Sequence changes in a minibinder against FMN reductase (NADPH) and their predicted effects on the interface

The surface covered by the binder was formed largely by helical residues of the target, with L121, E124, H125 and R128 in one stretch and R163, R166, T169, E170, S173 and L174 in another. Loop residues A136, V137, T138 and P140 lay alongside. It was a mixed surface: greasy patches at L121, V137, P140 and L174, acidic side chains at E124 and E170, and basic ones at R128, R163 and R166. The target was FMN reductase (NADPH) from Mesorhizobium, and the sequence shown may be one domain of it.

Target sequence: MARLSVLGISGGVNTPSRTTAVVNALVKAVALRVPADTGLIEITEAAPSLFAGLSRGALGASGEAIIQRVENADLLVVGTPVYRASYTGALKHLFDLVDYRALTGKTVLLAATGGSPYHGLMLEHQLRPLFGFFGAVTVPTGVYGAPDDFIEGEIAGAAIIERISRAATEAVSLLNSSHANDAVATRVG

The binder was a 64-residue minibinder that met this surface mainly through its first two helices. In the starting design, F8, Y16 and F19 on helix 1 lay against the target's helices, E12 and D13 faced its arginines, and Y33 and Q34 on helix 2 reached R128, T138 and P140.

Starting binder sequence: MEKYYEMFEKAEDLIYEKFKKNGKITKKIALLYQRFAAELLYLFFDGGTDEEIDKVFEDIKKEV

Modelled complex:
């Protein structure tokens, strides 16, 4: 099996970041299940390159390279803290620069972190619709981290660990379908 | 509010139980869930009735 490109994107603006912790855990969980080249884009580190301009043509080489990494990944693991009932503005800026046709059919695993259990609905009312616009294939299980899911910034608790495993397993199944015709994959199985 | 939170979790669980039973989830099923999540979200914002919500779940059960 060819190595898959699994790219985490963390929209968090703080370091250390609970969002980055969730994104990393999801990337690692996928990489335990398939041969993968893994990477991570933290918006805090990418922002100077991404905000070198407001259009893709104005970014320069480093910003263009970031966009190409996003467009070329086999799996995107996209996580964001809940800010103002939505994803962060810097995360949105990244996706404003991505060619809207480049994510059609791409598998996207969704994550968020926030201050309240009710904030987890942002996965459904903001983040999933963004990737629906792109025509991406979002993994049905999204992962939301509430404050009680962390001890000293590290993922803790059986419930969130189980959700991460569940989402990763779903993502791997979708990735296998994307690399083979569904009918052919079904017959071989 | 709690009703709508449970609604999305319930939909996710239906997909996951089918995945466990079948051993795989396909792009077709994931896109169907994406459509159903959008339908549930619409009802969430418009204050959908229990009957309308139940209809979406019956459709999920039939198609996945």
């Amino acid at each position: 099996m060819a190595r898959l490109s699994v790219l985490g994107i963390s929209g968090g603006v703080n370091t250390p970041s609970r969002t980055t912790a969730v994104v990393n855990a999801l990337v690692k969980a996928v990489a335990l299940r398939v041969p993968a080249d893994t990477g991570l884009i933290e918006i805090t580190e990418a922002a100077p390159s991404l905000f070198a301009g407001l259009s893709r043509g104005a970014l320069g080489a480093s910003g263009e390279a970031i966009i190409q990494r996003v467009e070329n990944a086999d799996l995107l693991v996209v996580g964001t803290p809940v800010y103002r009932a939505s994803y962060t503005g810097a995360l949105k800026h990244l996706f404003d620069l991505v060619d809207y046709r480049a994510l059609t059919g791409k598998t996207v695993l969704l994550a968020a972190t926030g201050g309240s259990p009710y904030h987890g609905l942002m996965l459904e009312h903001q983040l999933r619709p963004l990737f629906g616009f792109f025509g991406a294939v979002t993994v049905p299980t999204g992962v939301y981290g509430a404050p009680d899911d962390f001890i000293e910034g590290e993922i803790a608790g059986a419930a969130i660990i189980e959700r991460i495993s569940r989402a990763a397993t779903e993502a791997v199944s979708l990735l296998n379908s994307s690399h083979a015709n569904d009918a052919v994959a079904t017959r071989v199985g | 509010m709690e009703k709508y939170y449970e609604m999305f979790e319930k939909a996710e669980d239906l997909i996951y139980e089918k995945f466990k039973k079948n051993g795989k989830i396909t792009k077709k099923i994931a896109l169907l869930y994406q459509r159903f999540a959008a339908e549930l979200l619409y009802l969430f914002f418009d204050g959908g009735t229990d009957e309308e919500i139940d209809k979406v779940f019956e459709d999920i059960k039939k198609e996945v």

Structures and outcomes alike were computed: each verdict reflects how a structure prediction model saw the interface, and nothing was measured at the bench. Each candidate was compared with the parent, the best design at that point.

The first candidate carried L31F. L31, on helix 2 of the binder, packed against V137 of the target. The effect of L31F on binding was predicted to be neutral, and the parent was kept. F31 still rested on V137, so one greasy side chain had probably done the work of another.

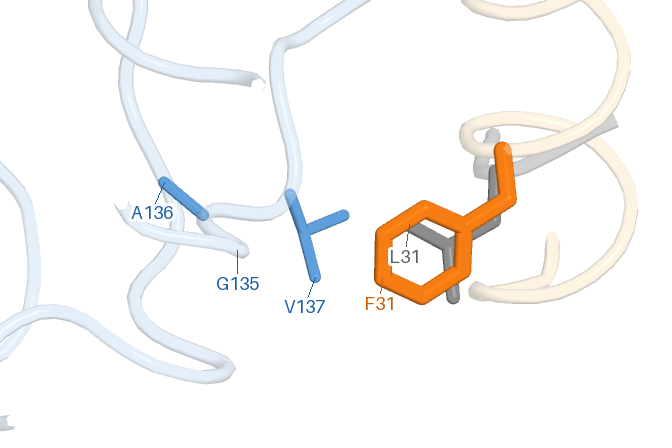
Close-up of L31F near target residues A136 and V137, with the old side chain in gray, the new one in orange and the target's residues in blue. The close-ups each come from a single predicted structure, whose polar contacts are dashed; a bond that most other predictions lack is treated as absent in the text.

The next candidate carried F19K. F19, on helix 1, packed on T169, E170 and S173. The F19K variant's grip on the target was predicted to be looser than before, and the parent was kept. K19 held no steady contact, and Y16, F44 and F45 each lost a contact as well. The likely reason is the loss of a broad aromatic surface, which a possible attraction between lysine and E170 did not make up for.

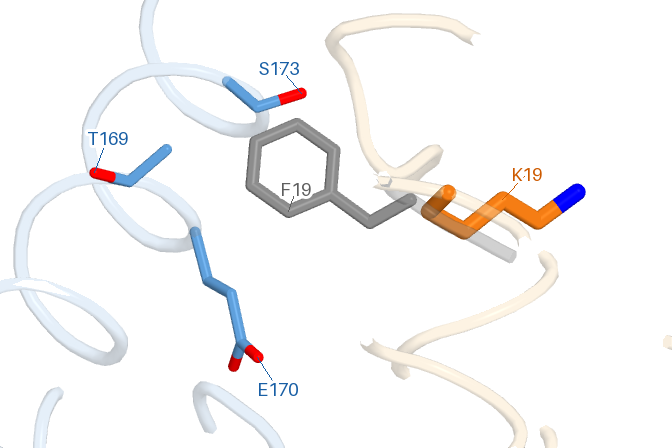
Close-up of F19K near target residues T169, E170 and S173.

K27A was then tried. K27, on helix 2, lay against V137 through its side chain. The K27A variant was predicted to bind about as strongly as the parent, which stayed in place. A27 still touched V137, although the side chain of Q34 lost its hydrogen bond to the backbone of A136. The lysine's charge had no partner among the listed contacts, which may be why its removal cost little.

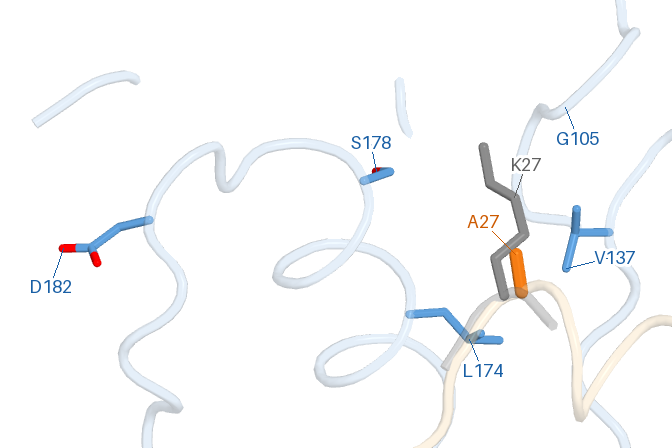
Close-up of K27A near target residues G105, V137, L174 and S178.

Another candidate combined F8R, Y16R and Y33W. F8 packed on L121 and E124, Y16 on R166 and E170, and Y33 on R128 and P140. Given these three changes, the variant was expected to fall far short of the parent, which was kept. The model did not place the new side chains reliably, so no new contacts can be described. An arginine at position 16 would sit near the target's R166, a plausible source of repulsion, but the three changes cannot be separated here.

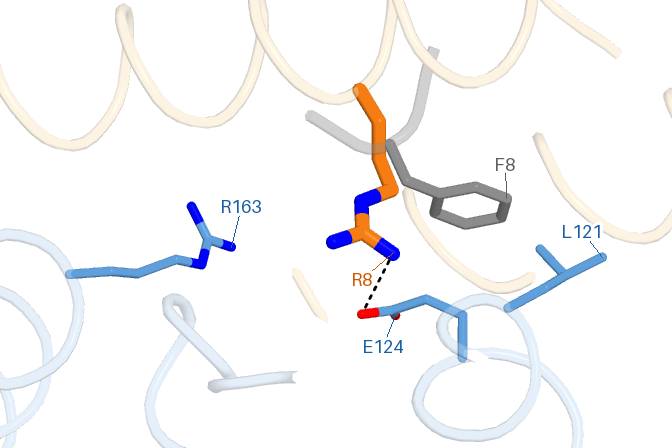
Close-up of F8R near target residues L121, E124 and R163.

I25L altered the loop between the first two helices. I25 packed on P140, E170 and L174, and its backbone hydrogen-bonded to S173. The effect of I25L on binding was predicted to be positive, and the variant became the new parent. L25 kept every one of those contacts, so they do not explain the gain. Elsewhere, Y33 gained a hydrogen bond to E124, while F44 and F45 lost their contacts with L121 and H125. A small shift in fit is possible, but unproven.

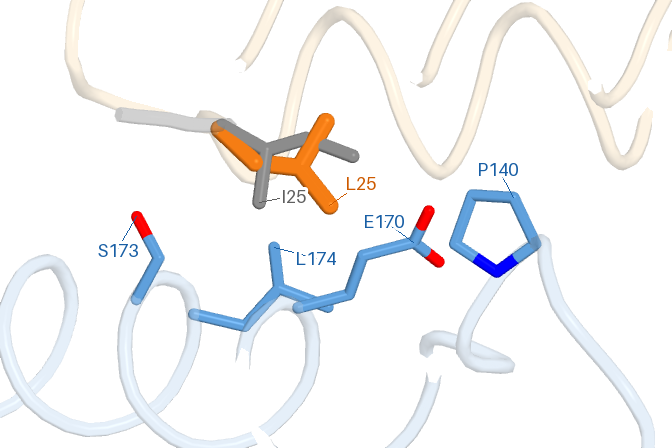
Close-up of I25L near target residues P140, E170, S173 and L174.

E12Q was made next, on helix 1. E12 formed a salt bridge with R163 but also sat close to E124, which carries the same negative charge; its backbone hydrogen-bonded to R166. The E12Q variant's grip on the target was predicted to be tighter than before, and it became the parent. Q12 hydrogen-bonded to both E124 and R163, packed on P140 and kept the backbone bond, while the binder's E9 took up a salt bridge with R163. Relief of the repulsion from E124 is the likely reason.

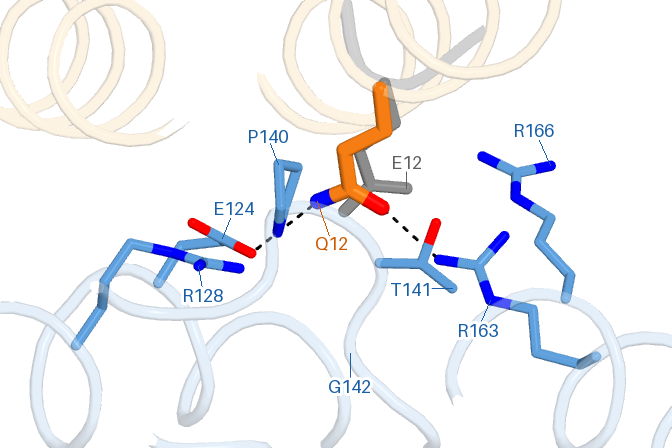
Close-up of E12Q near target residues E124, P140, R163 and R166.

F8T was then tested alone. F8 packed on L121 and E124. The F8T variant was predicted to bind about as strongly as the parent, which was kept. T8 made only slight contact with E124, but Y4 now packed on E124 and hydrogen-bonded to its backbone, and the side chain of Q12 bonded to the backbone of P140. Q34 lost its packing on R128. These new contacts may have offset the lost aromatic surface.

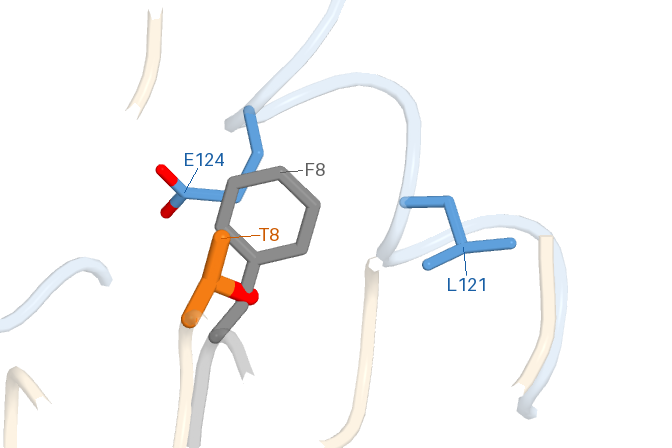
Close-up of F8T near target residues L121 and E124.

F44Y followed, on helix 2. In this parent, F44 had no steady contact with the target. Given F44Y, the variant was expected to equal the parent, which was retained. Y44 made no steady contact either, so the added hydroxyl group probably had little to act on.

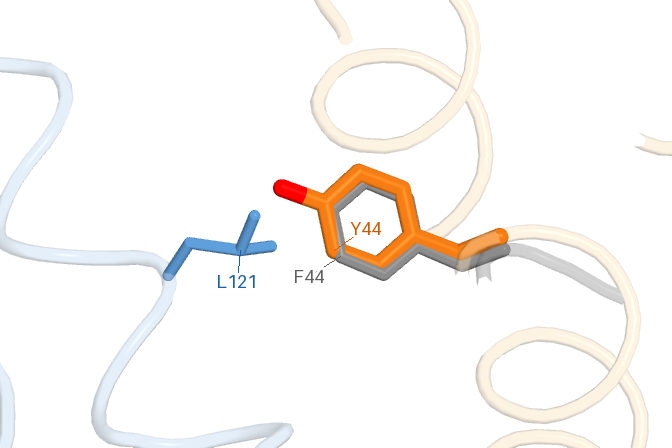
Close-up of F44Y near target residue L121.

Y16R was then tried by itself. Y16 packed on R166 and E170. The effect of Y16R on binding was predicted to be strongly negative, and the parent was kept. R16 still lay against R166 but brought a second positive charge close to it, and it no longer touched E170. Q12 lost its backbone hydrogen bond to R166 and D13 its salt bridge there, while Y5 gained contacts with Y118 and the backbone of H119. Repulsion between the two arginines is the likely cause.

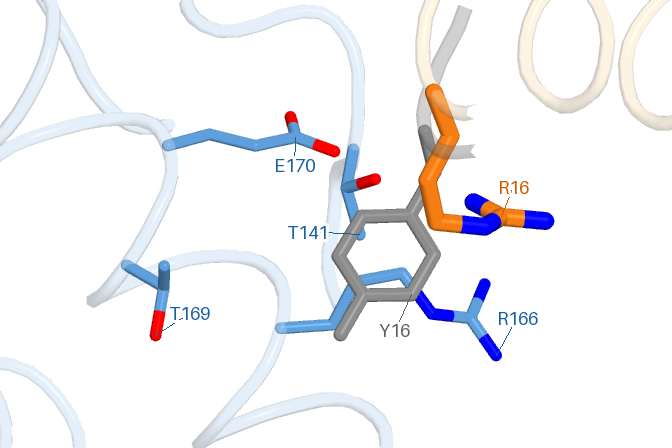
Close-up of Y16R near target residues R166, T169 and E170.

Three changes on helix 2 came together next: K27R, Y33E and L41R. K27 packed on V137 and hydrogen-bonded to the backbone of G105, Y33 packed on R128 and P140 and hydrogen-bonded to E124, and L41 packed on H125. The variant's grip on the target was predicted to be looser than before, and the parent was kept. R27 preserved its predecessor's contacts, and R41 gained packing on P129 and a hydrogen bond to the backbone of E124. E33 formed a salt bridge with R128 but placed a negative charge near E124, a possible cause that this combination could not isolate.

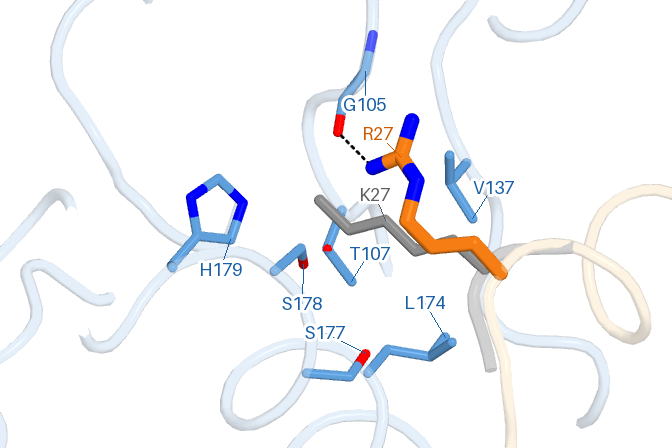
Close-up of K27R near target residues G105, V137, L174 and S178.

Another candidate combined F8T, F44Y and F45Q. F8 packed on L121 and E124, whereas F44 and F45 had no steady contact. This variant was predicted to bind more strongly, and it became the parent. T8 packed on E124, Y44 on H125, and M1 and Y5 on Y118; Q45 still touched nothing steadily. F8T and F44Y had each looked neutral alone, so the gain may have come from F45Q or from the combination, and the contacts do not settle which.

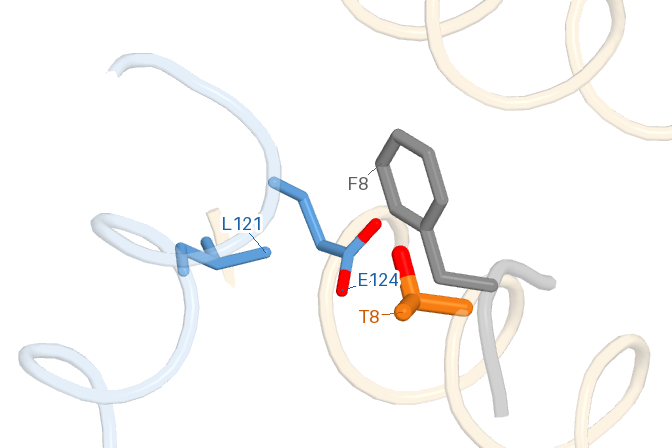
Close-up of F8T, from the candidate that also carried F44Y and F45Q, near target residues L121 and E124.

K24E reversed a charge in the loop. K24 only grazed S173. Given K24E, the variant was expected to equal the parent, which was kept. E24 touched S173 just as lightly, and with no charged partner in contact, the reversal probably mattered little.

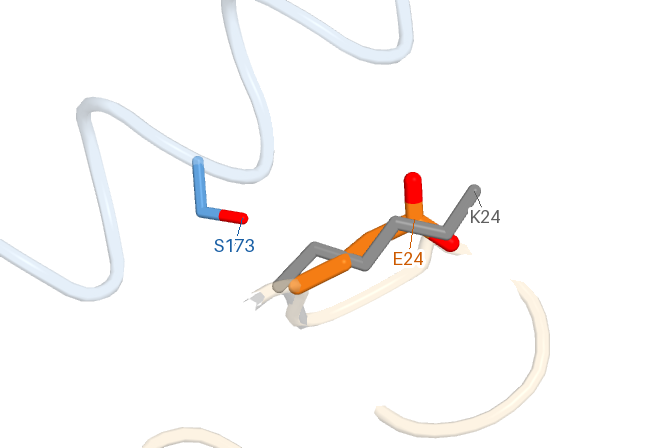
Close-up of K24E near target residue S173.

E9P, Y16F and F19Y were then combined on helix 1. E9 formed a salt bridge with R163, Y16 packed on R166 and E170, and F19 packed on T169, E170 and S173. The effect of the three changes on binding was predicted to be strongly negative, and the parent was kept. F16 preserved its predecessor's contacts, but P9 and Y19 held none steadily. Proline tends to disrupt helices, so E9P is a plausible contributor, though not an isolated one.

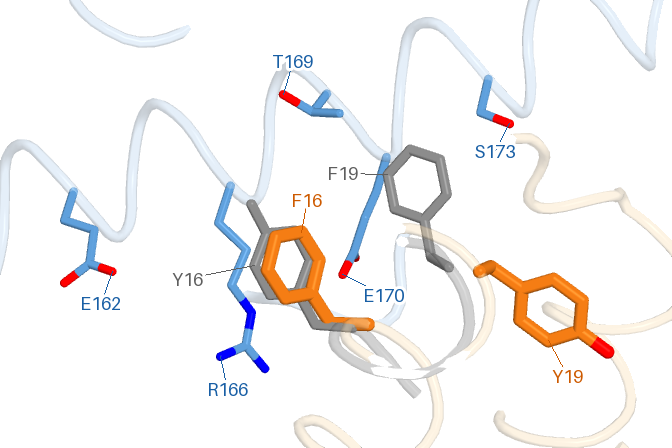
Close-up of Y16F and F19Y near target residues R166, T169, E170 and S173.

Y33E was then tried alone. Y33 packed on R128 and P140 and hydrogen-bonded to E124. The Y33E variant's grip on the target was predicted to be looser than before, and the parent was kept. E33 gained a salt bridge with R128 and still packed on P140, yet it sat near the like-charged E124, and E9 lost its salt bridge with R163. Repulsion from E124 probably outweighed the new attraction to R128.

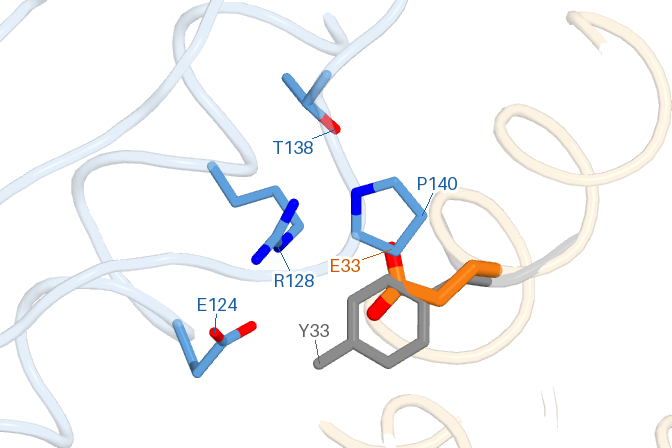
Close-up of Y33E near target residues E124, R128 and P140.

I15V, F19Y and K27R were also combined. I15 packed on P140, F19 on T169, E170 and S173, and K27 on V137 and S178, with a hydrogen bond to S178. This variant was predicted to bind much less strongly, and the parent was kept. V15 still met P140, and R27 exchanged its bond to S178 for one to the backbone of G105, but Y19 reached only T169. The reduced packing at position 19 may have contributed, though the changes were not separated.

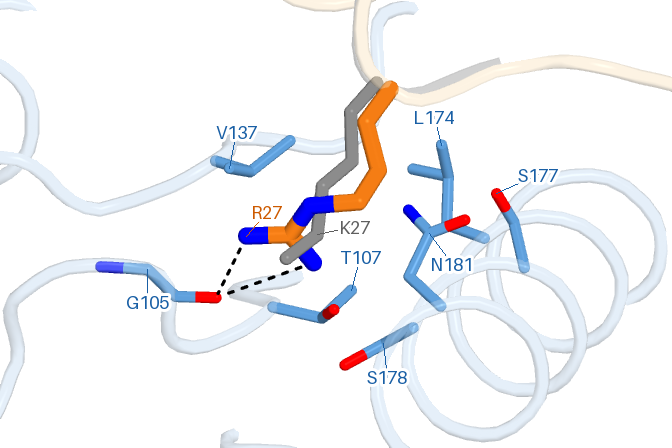
Close-up of K27R near target residues G105, V137, L174 and S178.

The best design overall was therefore the parent carrying I25L, E12Q, F8T, F44Y and F45Q. It was predicted to bind far better than the starting design, and the model was confident in its interface.

Final binder sequence: MEKYYEMTEKAQDLIYEKFKKNGKLTKKIALLYQRFAAELLYLYQDGGTDEEIDKVFEDIKKEV

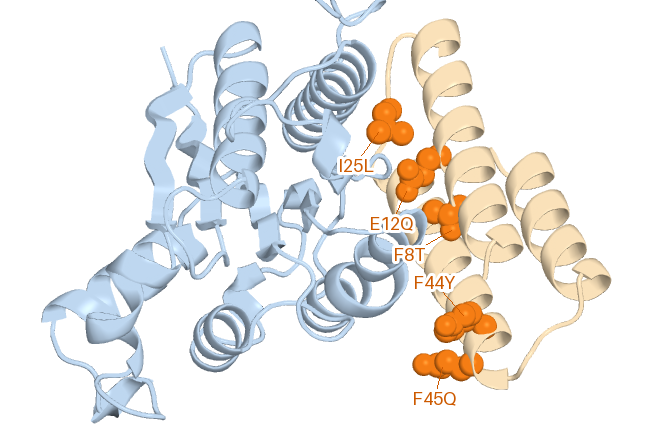
The whole final complex, with the target in pale blue, the binder in pale orange and the side chains that differ from the start shown as orange spheres.

Taken together, the predictions favor a binder that matches this target's mixture of charge and grease. Position 16 should stay aromatic beside R166 and E170: arginine there was costly alone, while phenylalanine kept the contacts but was tested only in a losing combination. Position 19 favors phenylalanine against T169, E170 and S173; lysine was worse alone, and tyrosine appeared only in combinations that fared much worse. Position 33 favors tyrosine, which can reach E124, R128 and P140, over glutamate. Near E124 and R163, position 12 favors neutral, polar glutamine over glutamate. Acids at positions 9 and 13 suit R163 and R166, although D13 was never varied and E9 only in combination. Position 25 favors leucine over isoleucine, for reasons the contacts leave open, and position 31 accepts either leucine or phenylalanine against V137. Positions 8, 24 and 27 tolerated the single changes tried, so they seem less demanding. The main things to avoid are positive charge beside R166, negative charge beside E124 and the loss of aromatic packing at position 19.